Biochemist: The target is an XRE family transcriptional regulator from Empedobacter, possibly just one domain of it: MKYEKITNKEEATQAVLQIRQDINNYTNDTELAKDLKMAKLTLYKRLAFSDWKAHEINTLNELLNSFNEKV

The starting binder is a nanobody: DVQLVESGGGLVQAGGSLRVSCAASGRTKYIATMGWFRQAPGKEREFVAAIRWGDGNTYYADSVKGRFTISRDSAKNTVYLQMNSLKPEDTAVYYCAAGFPRYRSSGTSEDDYDYWGQGTQVTVSS

Here is the predicted structure of the unmutated complex.
Amino acid sequence: MKYEKITNKEEATQAVLQIRQDINNYTNDTELAKDLKMAKLTLYKRLAFSDWKAHEINTLNELLNSFNEKV
Amino acid sequence: DVQLVESGGGLVQAGGSLRVSCAASGRTKYIATMGWFRQAPGKEREFVAAIRWGDGNTYYADSVKGRFTISRDSAKNTVYLQMNSLKPEDTAVYYCAAGFPRYRSSGTSEDDYDYWGQGTQVTVSS
Repeated sequence: MKYEKITNKEEATQAVLQIRQDINNYTNDTELAKDLKMAKLTLYKRLAFSDWKAHEINTLNELLNSFNEKV
Repeated sequence: DVQLVESGGGLVQAGGSLRVSCAASGRTKYIATMGWFRQAPGKEREFVAAIRWGDGNTYYADSVKGRFTISRDSAKNTVYLQMNSLKPEDTAVYYCAAGFPRYRSSGTSEDDYDYWGQGTQVTVSS
């Protein structure tokens, strides 16, 4: 089931945890953080505390939408 | 933006073995699942095997369990299907598929996949 638009902080955490698990465990965290436009340490803090900022949720939604787009 | 190229299909006698391969290229960073489906003449395309990229867990159709093995080389973005103890009923075009991350996906449905290869013919003679 494809991801729908993320509308809250808890959804953001679950989506990113699922993506991390699905593509690899830990070895792509640097690339994922880069795609989310944040430092890796910031990514880990967001995953631990679900304290996503609005623009970070917007960036996550851009990434999820790219999974639906064929280029 | 993901290209899938199958290879290794051919003609083999019943009881024999064959290994097919599928290489992914392009936007492969977010591939979450790769799998194999097959379609025999006059039949619907059916699930054969899948492997989840993150944890390596594998899934098989009942009709191939114990005879087929899916494996991966993640450094090459390539999956393999080792087919042993082949039967005439295994004759089909075998399609490779790849999918991006999804909620609640085991990889056993066509809807779990975003990209498809052109297929490779496997023919098992008696």

How does it sit on the target?

Structural biologist: Every structure and every effect of a mutation here is computed, not measured. Numbering runs sequentially along each chain, with no antibody scheme.

In the binder's CDR1, Y30 nestles among target I19, I23, L32, L63 and F67 and hydrogen-bonds to target D35, which also pairs with binder K29. In CDR2, R52 and the G54 backbone hold target D22. CDR3 covers target F67 and reaches both ends of the target chain.

Biochemist: What does D55Q do in the binder's CDR2?

Structural biologist: D55 only grazes target Q21. The mutant scores far below the starting design and cannot be placed reliably on the target. So faint a contact doesn't explain that, though aspartate may help shape the loop.

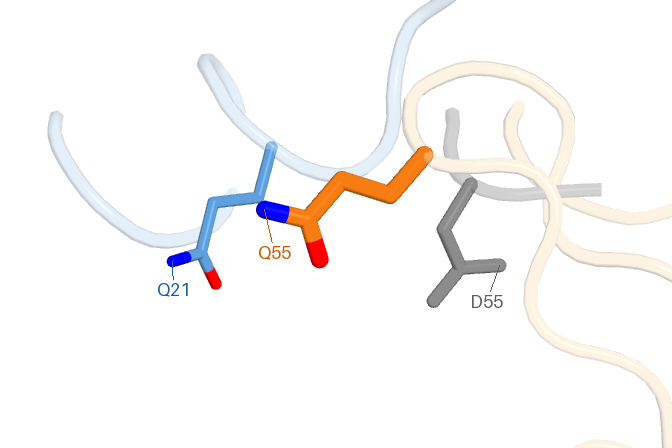
D55Q beside target Q21, with the old side chain gray, the new one orange and the target blue. Throughout, dashed lines are the polar contacts of just the one model drawn; the discussion ignores those that don't recur across predictions.

Biochemist: And R102L, in CDR3?

Structural biologist: R102 lies against target M1 and K2, close to the lysine's like charge. The mutation is predicted to be harmful. Leucine merely brushes target Y3 and D22, and although binder W53 gains contact with target N24, binder Y103 loses its backbone hydrogen bond to target M1. Arginine's packing may be worth more than the repulsion costs.

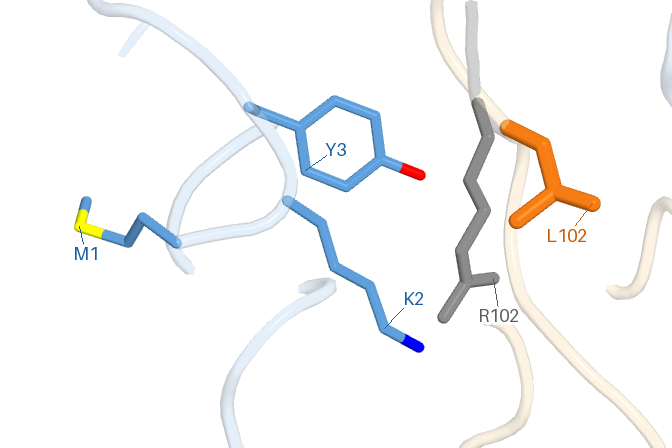
R102L with target M1, K2 and Y3.

Biochemist: What about Y103K next door?

Structural biologist: Y103 rests on target M1 and Y3, bonding backbone to backbone with that methionine. Lysine scores above it, making this the best design so far. The same contacts persist, so they don't explain the gain.

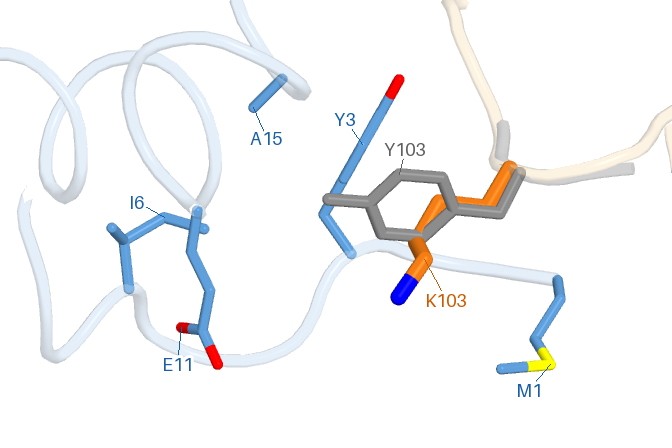
Y103K among target M1, Y3, I6, E11 and A15.

Biochemist: Suppose I31T in CDR1 comes with the reversal, K103Y?

Structural biologist: I31 lightly touches target I23, and K103 has the contacts just described. The pair scores far below the best design so far, with no dependable pose. The reversal presumably contributes, but the share due to the smaller, more polar threonine is unknown.

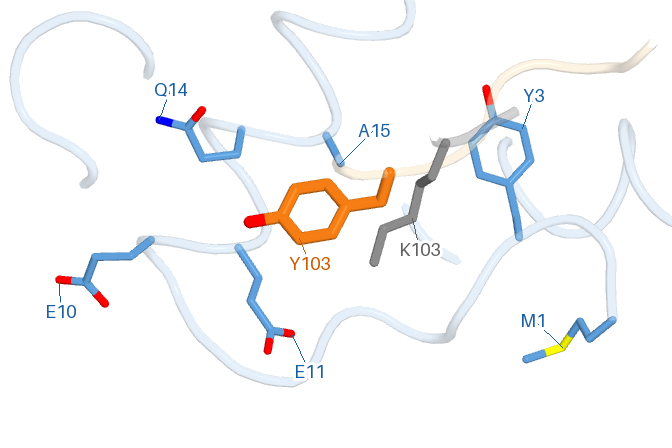
K103Y with target M1, Y3, E10, E11, Q14 and A15.

Biochemist: How does R104E fare in CDR3?

Structural biologist: R104 hardly reaches target M1. This charge reversal is predicted to be helpful and is kept alongside Y103K. E104 forms a backbone hydrogen bond with target M1. Glutamate may sit more comfortably near the target's positive amino terminus, letting the backbones meet.

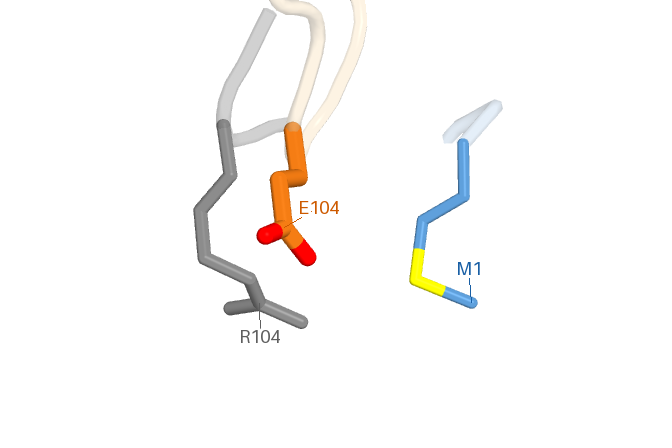
R104E beside target M1.

Biochemist: What happens with D55S and F100G together?

Structural biologist: D55 skims target Q21 and N25, while F100 in CDR3 leans on target F67. The combination is predicted to be very harmful. S55 still grazes target Q21, but G100 has no lasting contact. Binder R27 also loses its hydrogen bonds to target S66, and binder Y30 parts from target I19. Removing the ring plausibly loosens the hydrophobic patch, though either mutation could be responsible.

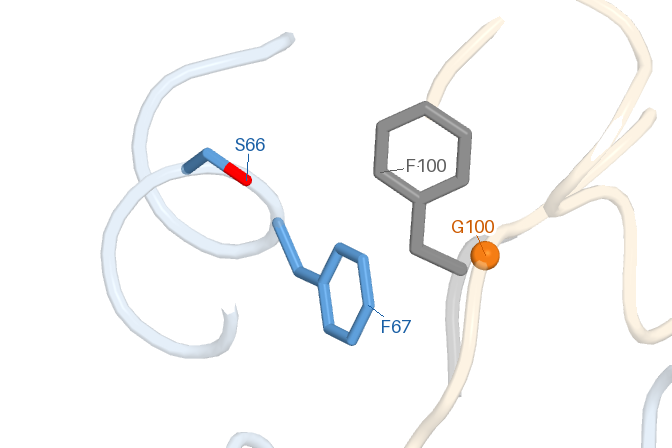
F100G with target S66 and F67.

Biochemist: And G54I, in CDR2?

Structural biologist: The G54 backbone hydrogen-bonds to target D22 and N25. Isoleucine scores far below glycine, leaving the binder's placement uncertain. A branched side chain probably crowds this close approach or resists the turn that glycine allows.

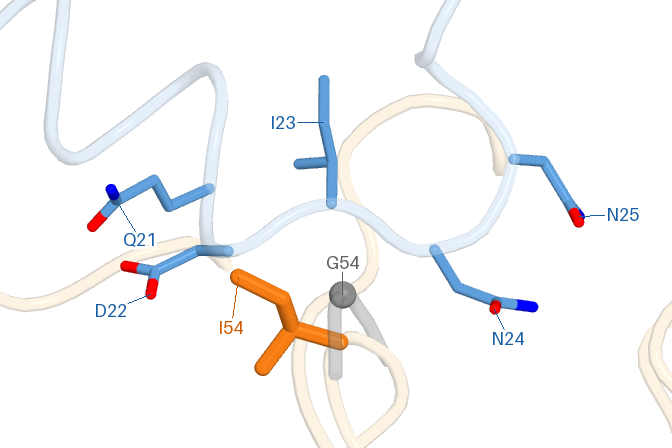
G54I alongside target Q21 through N25.

Biochemist: What does a larger ring do, as in F100W?

Structural biologist: F100's partner is target F67. This mutant scores below the best design so far. Tryptophan keeps that contact, but binder R27 loses its bond to the backbone of target S66, perhaps because the extra bulk nudges the surfaces apart.

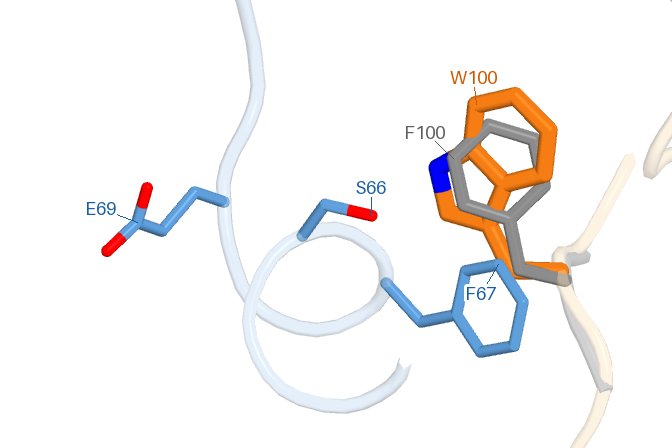
F100W near target S66, F67 and E69.

Biochemist: And P101A, just along CDR3?

Structural biologist: P101 fits against target I19 and F67. Alanine is predicted to be harmful. Of those two it touches only I19, and binder R27 loses a hydrogen bond to target S66. Proline likely both fills the space and stiffens the loop.

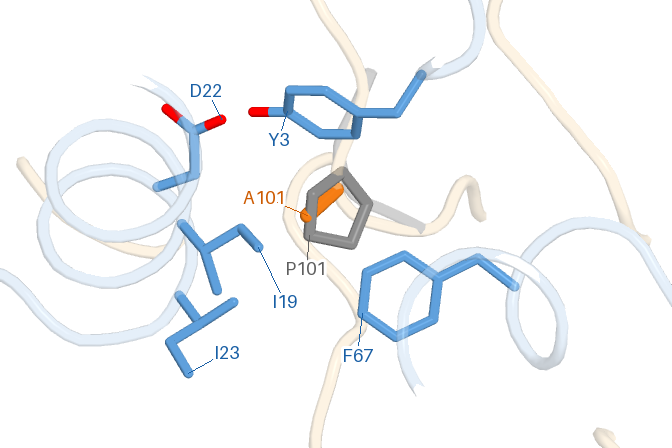
P101A among target Y3, I19, D22, I23 and F67.

Biochemist: What about F100Y with R102L?

Structural biologist: F100 meets target F67, and R102 meets target M1 and K2. The double mutant scores far below the best design so far, and no convincing pose emerges. R102L was unfavorable alone in the starting design. A hydroxyl at the hydrophobic patch may add a penalty, but that isn't isolated.

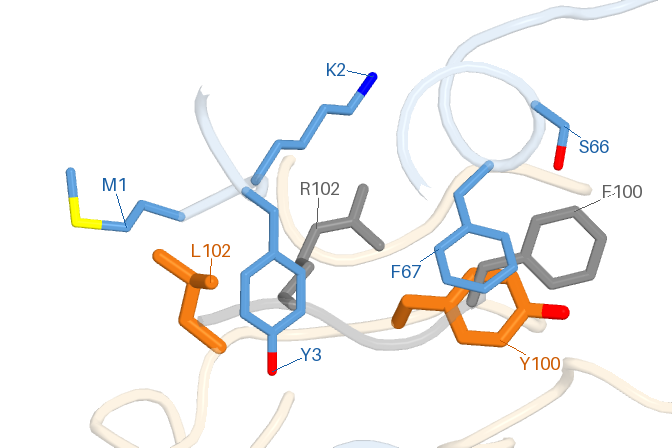
F100Y and R102L overlaid on the earlier design's pose, with target M1, K2, Y3, S66 and F67.

Biochemist: How about D55Y?

Structural biologist: D55 still just brushes target Q21 and N25. Tyrosine is predicted to be very harmful, and the binder has no reliable placement. Glutamine did likewise, and serine was part of an unfavorable pair, suggesting that aspartate's charge or its influence on the loop matters more than its contacts.

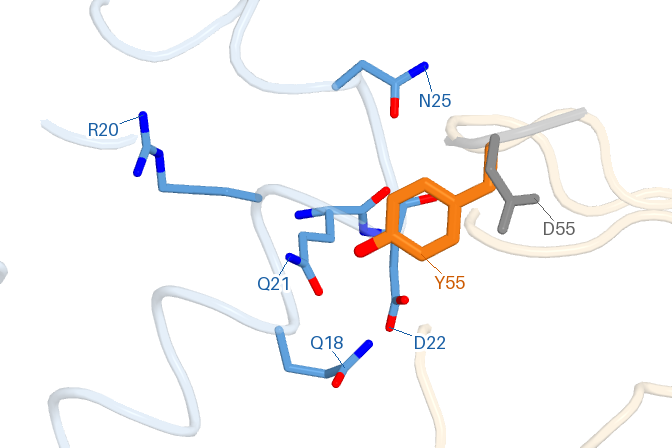
D55Y overlaid on the earlier design's pose, with target Q18, R20, Q21, D22 and N25.

Biochemist: What do S105G and D114Q do in CDR3?

Structural biologist: S105 grazes target M1, and D114 forms a salt bridge with target K2. Together the mutations score above the best design so far, so both join Y103K and R104E. G105 makes no stable contact, and Q114 trades the bridge for light touches on target F67 and E69 through V71. Binder P101 gains target I23, while binder R102 gains a backbone hydrogen bond to target Q18 and no longer holds its charge close to target K2. The loop may be settling differently, but neither mutation can take the credit alone.

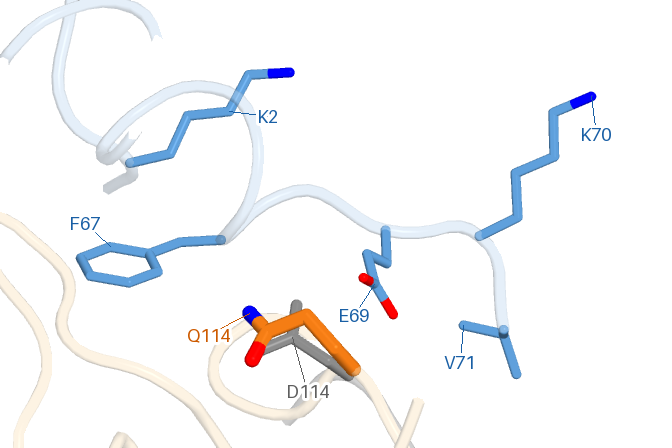
D114Q with target K2, F67, E69, K70 and V71.

Biochemist: And G54T combined with P101E?

Structural biologist: G54 bonds to the backbone of target D22, and P101 now contacts target I19, I23 and F67. This pair is predicted to be very harmful and yields no trustworthy pose. Threonine may crowd the turn, while glutamate would bring charge into a nonpolar patch. Either could suffice.

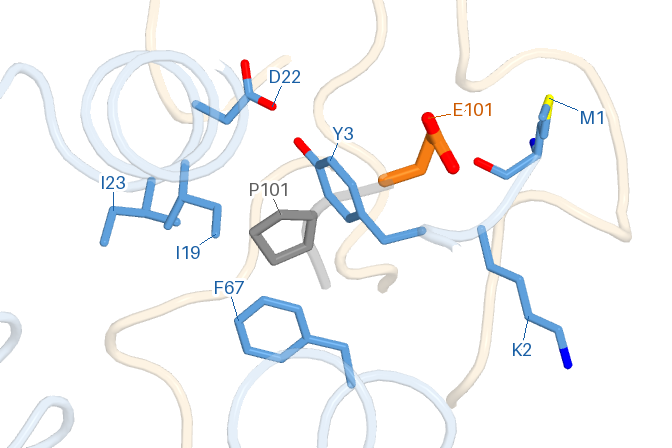
P101E overlaid on the earlier design's pose, with target residues including I19, D22, I23 and F67.

Biochemist: What about Y30F in CDR1?

Structural biologist: Y30 sits against target I23, L32, D35, L63 and F67, hydrogen-bonding to the aspartate. Phenylalanine scores far below tyrosine. It retains target I23, L63 and F67 but loses the other two and the hydrogen bond, and binder P101 slips off target I19. The hydroxyl probably fixes the ring in position.

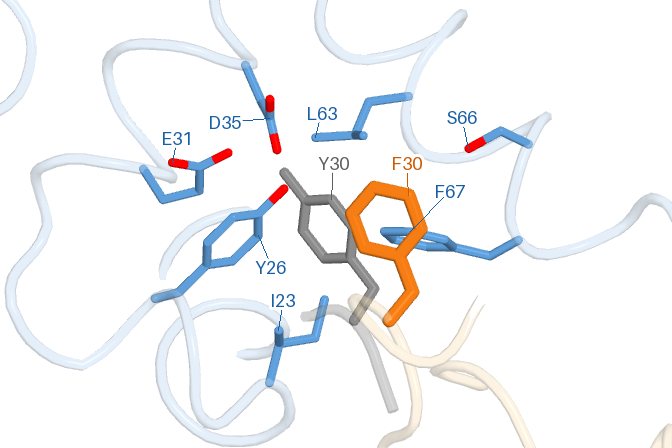
Y30F among target residues including I23, D35, L63 and F67.

Biochemist: How do F100K and D112I, both in CDR3, fare together?

Structural biologist: F100 rests against target F67, while D112 has no consistent partner on the target. The mutant scores far below the best design so far, and its position on the target is unresolved. A charged lysine is probably a poor substitute for the ring at this hydrophobic patch, in keeping with the other replacements of F100, but D112I may also contribute.

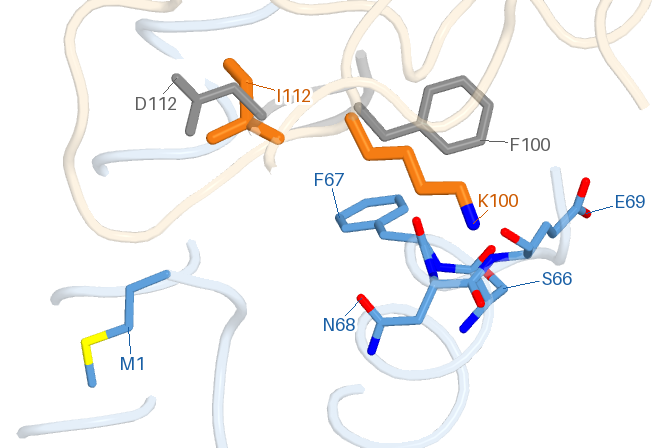
F100K and D112I overlaid on the earlier design's pose, with target M1 and S66 through E69.

Biochemist: And Y115R in CDR3?

Structural biologist: By now Y115 makes only glancing contact with target E69. Arginine is predicted to be helpful and is kept. It hydrogen-bonds to the backbone of target E69 and lies against target V71, whose backbone now pairs with that of binder Q114. A long, positive hydrogen-bond donor seems to suit this tail's exposed carbonyls and acidic groups.

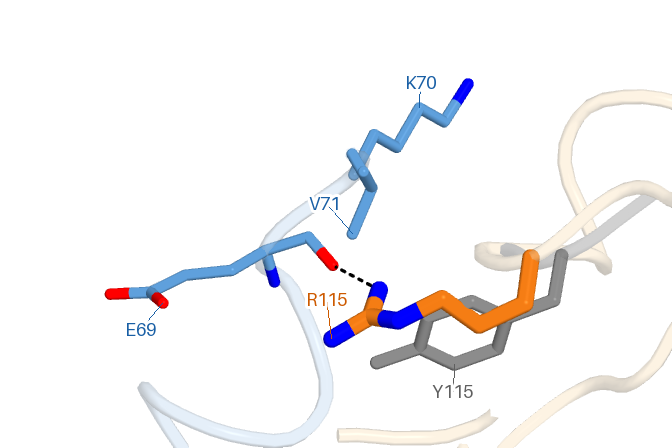
Y115R beside target E69, K70 and V71.

Biochemist: Which design comes out best overall?

Structural biologist: The one carrying Y103K, R104E, S105G, D114Q and Y115R. It scores far above the start, and its interface is predicted with confidence: DVQLVESGGGLVQAGGSLRVSCAASGRTKYIATMGWFRQAPGKEREFVAAIRWGDGNTYYADSVKGRFTISRDSAKNTVYLQMNSLKPEDTAVYYCAAGFPRKEGSGTSEDDYQRWGQGTQVTVSS

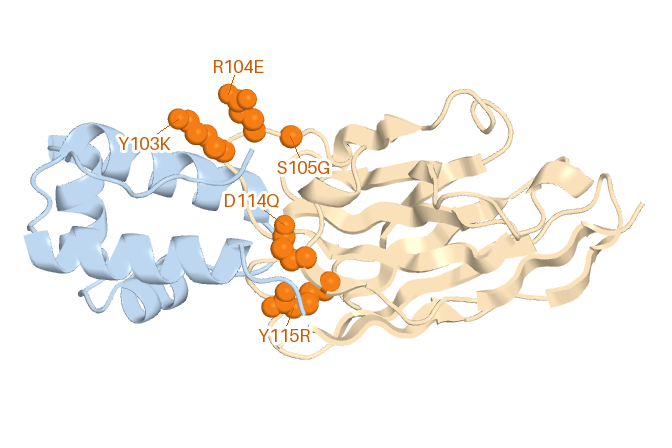
The final complex, with the target pale blue, the binder pale orange and side chains that differ from the start as orange spheres.

Biochemist: So what does this target want from a binder?

Structural biologist: The predictions favor a closely fitted hydrophobic center, with binder Y30, F100 and P101 covering the patch around target I19, I23 and F67. Position 30 needs its hydroxyl as well as its ring, 100 prefers phenylalanine to bulkier tryptophan, and 101 prefers proline to alanine. Salt bridges from binder K29, R52 and D111 to target D35, D22 and K70, respectively, surround that center, though no mutant tests them.

The favorable changes all lie in CDR3, where it meets the target's two ends. At the amino end, the predictions favor long side chains in binder R102, K103 and E104, which lie against target M1 while their backbones make hydrogen bonds. At the carboxyl end, they favor binder R115 and, in company with G105, Q114.

They argue against removing the binder's Y30 hydroxyl, putting a branched residue in place of G54, shortening R102 to leucine, or replacing D55, however little it appears to touch.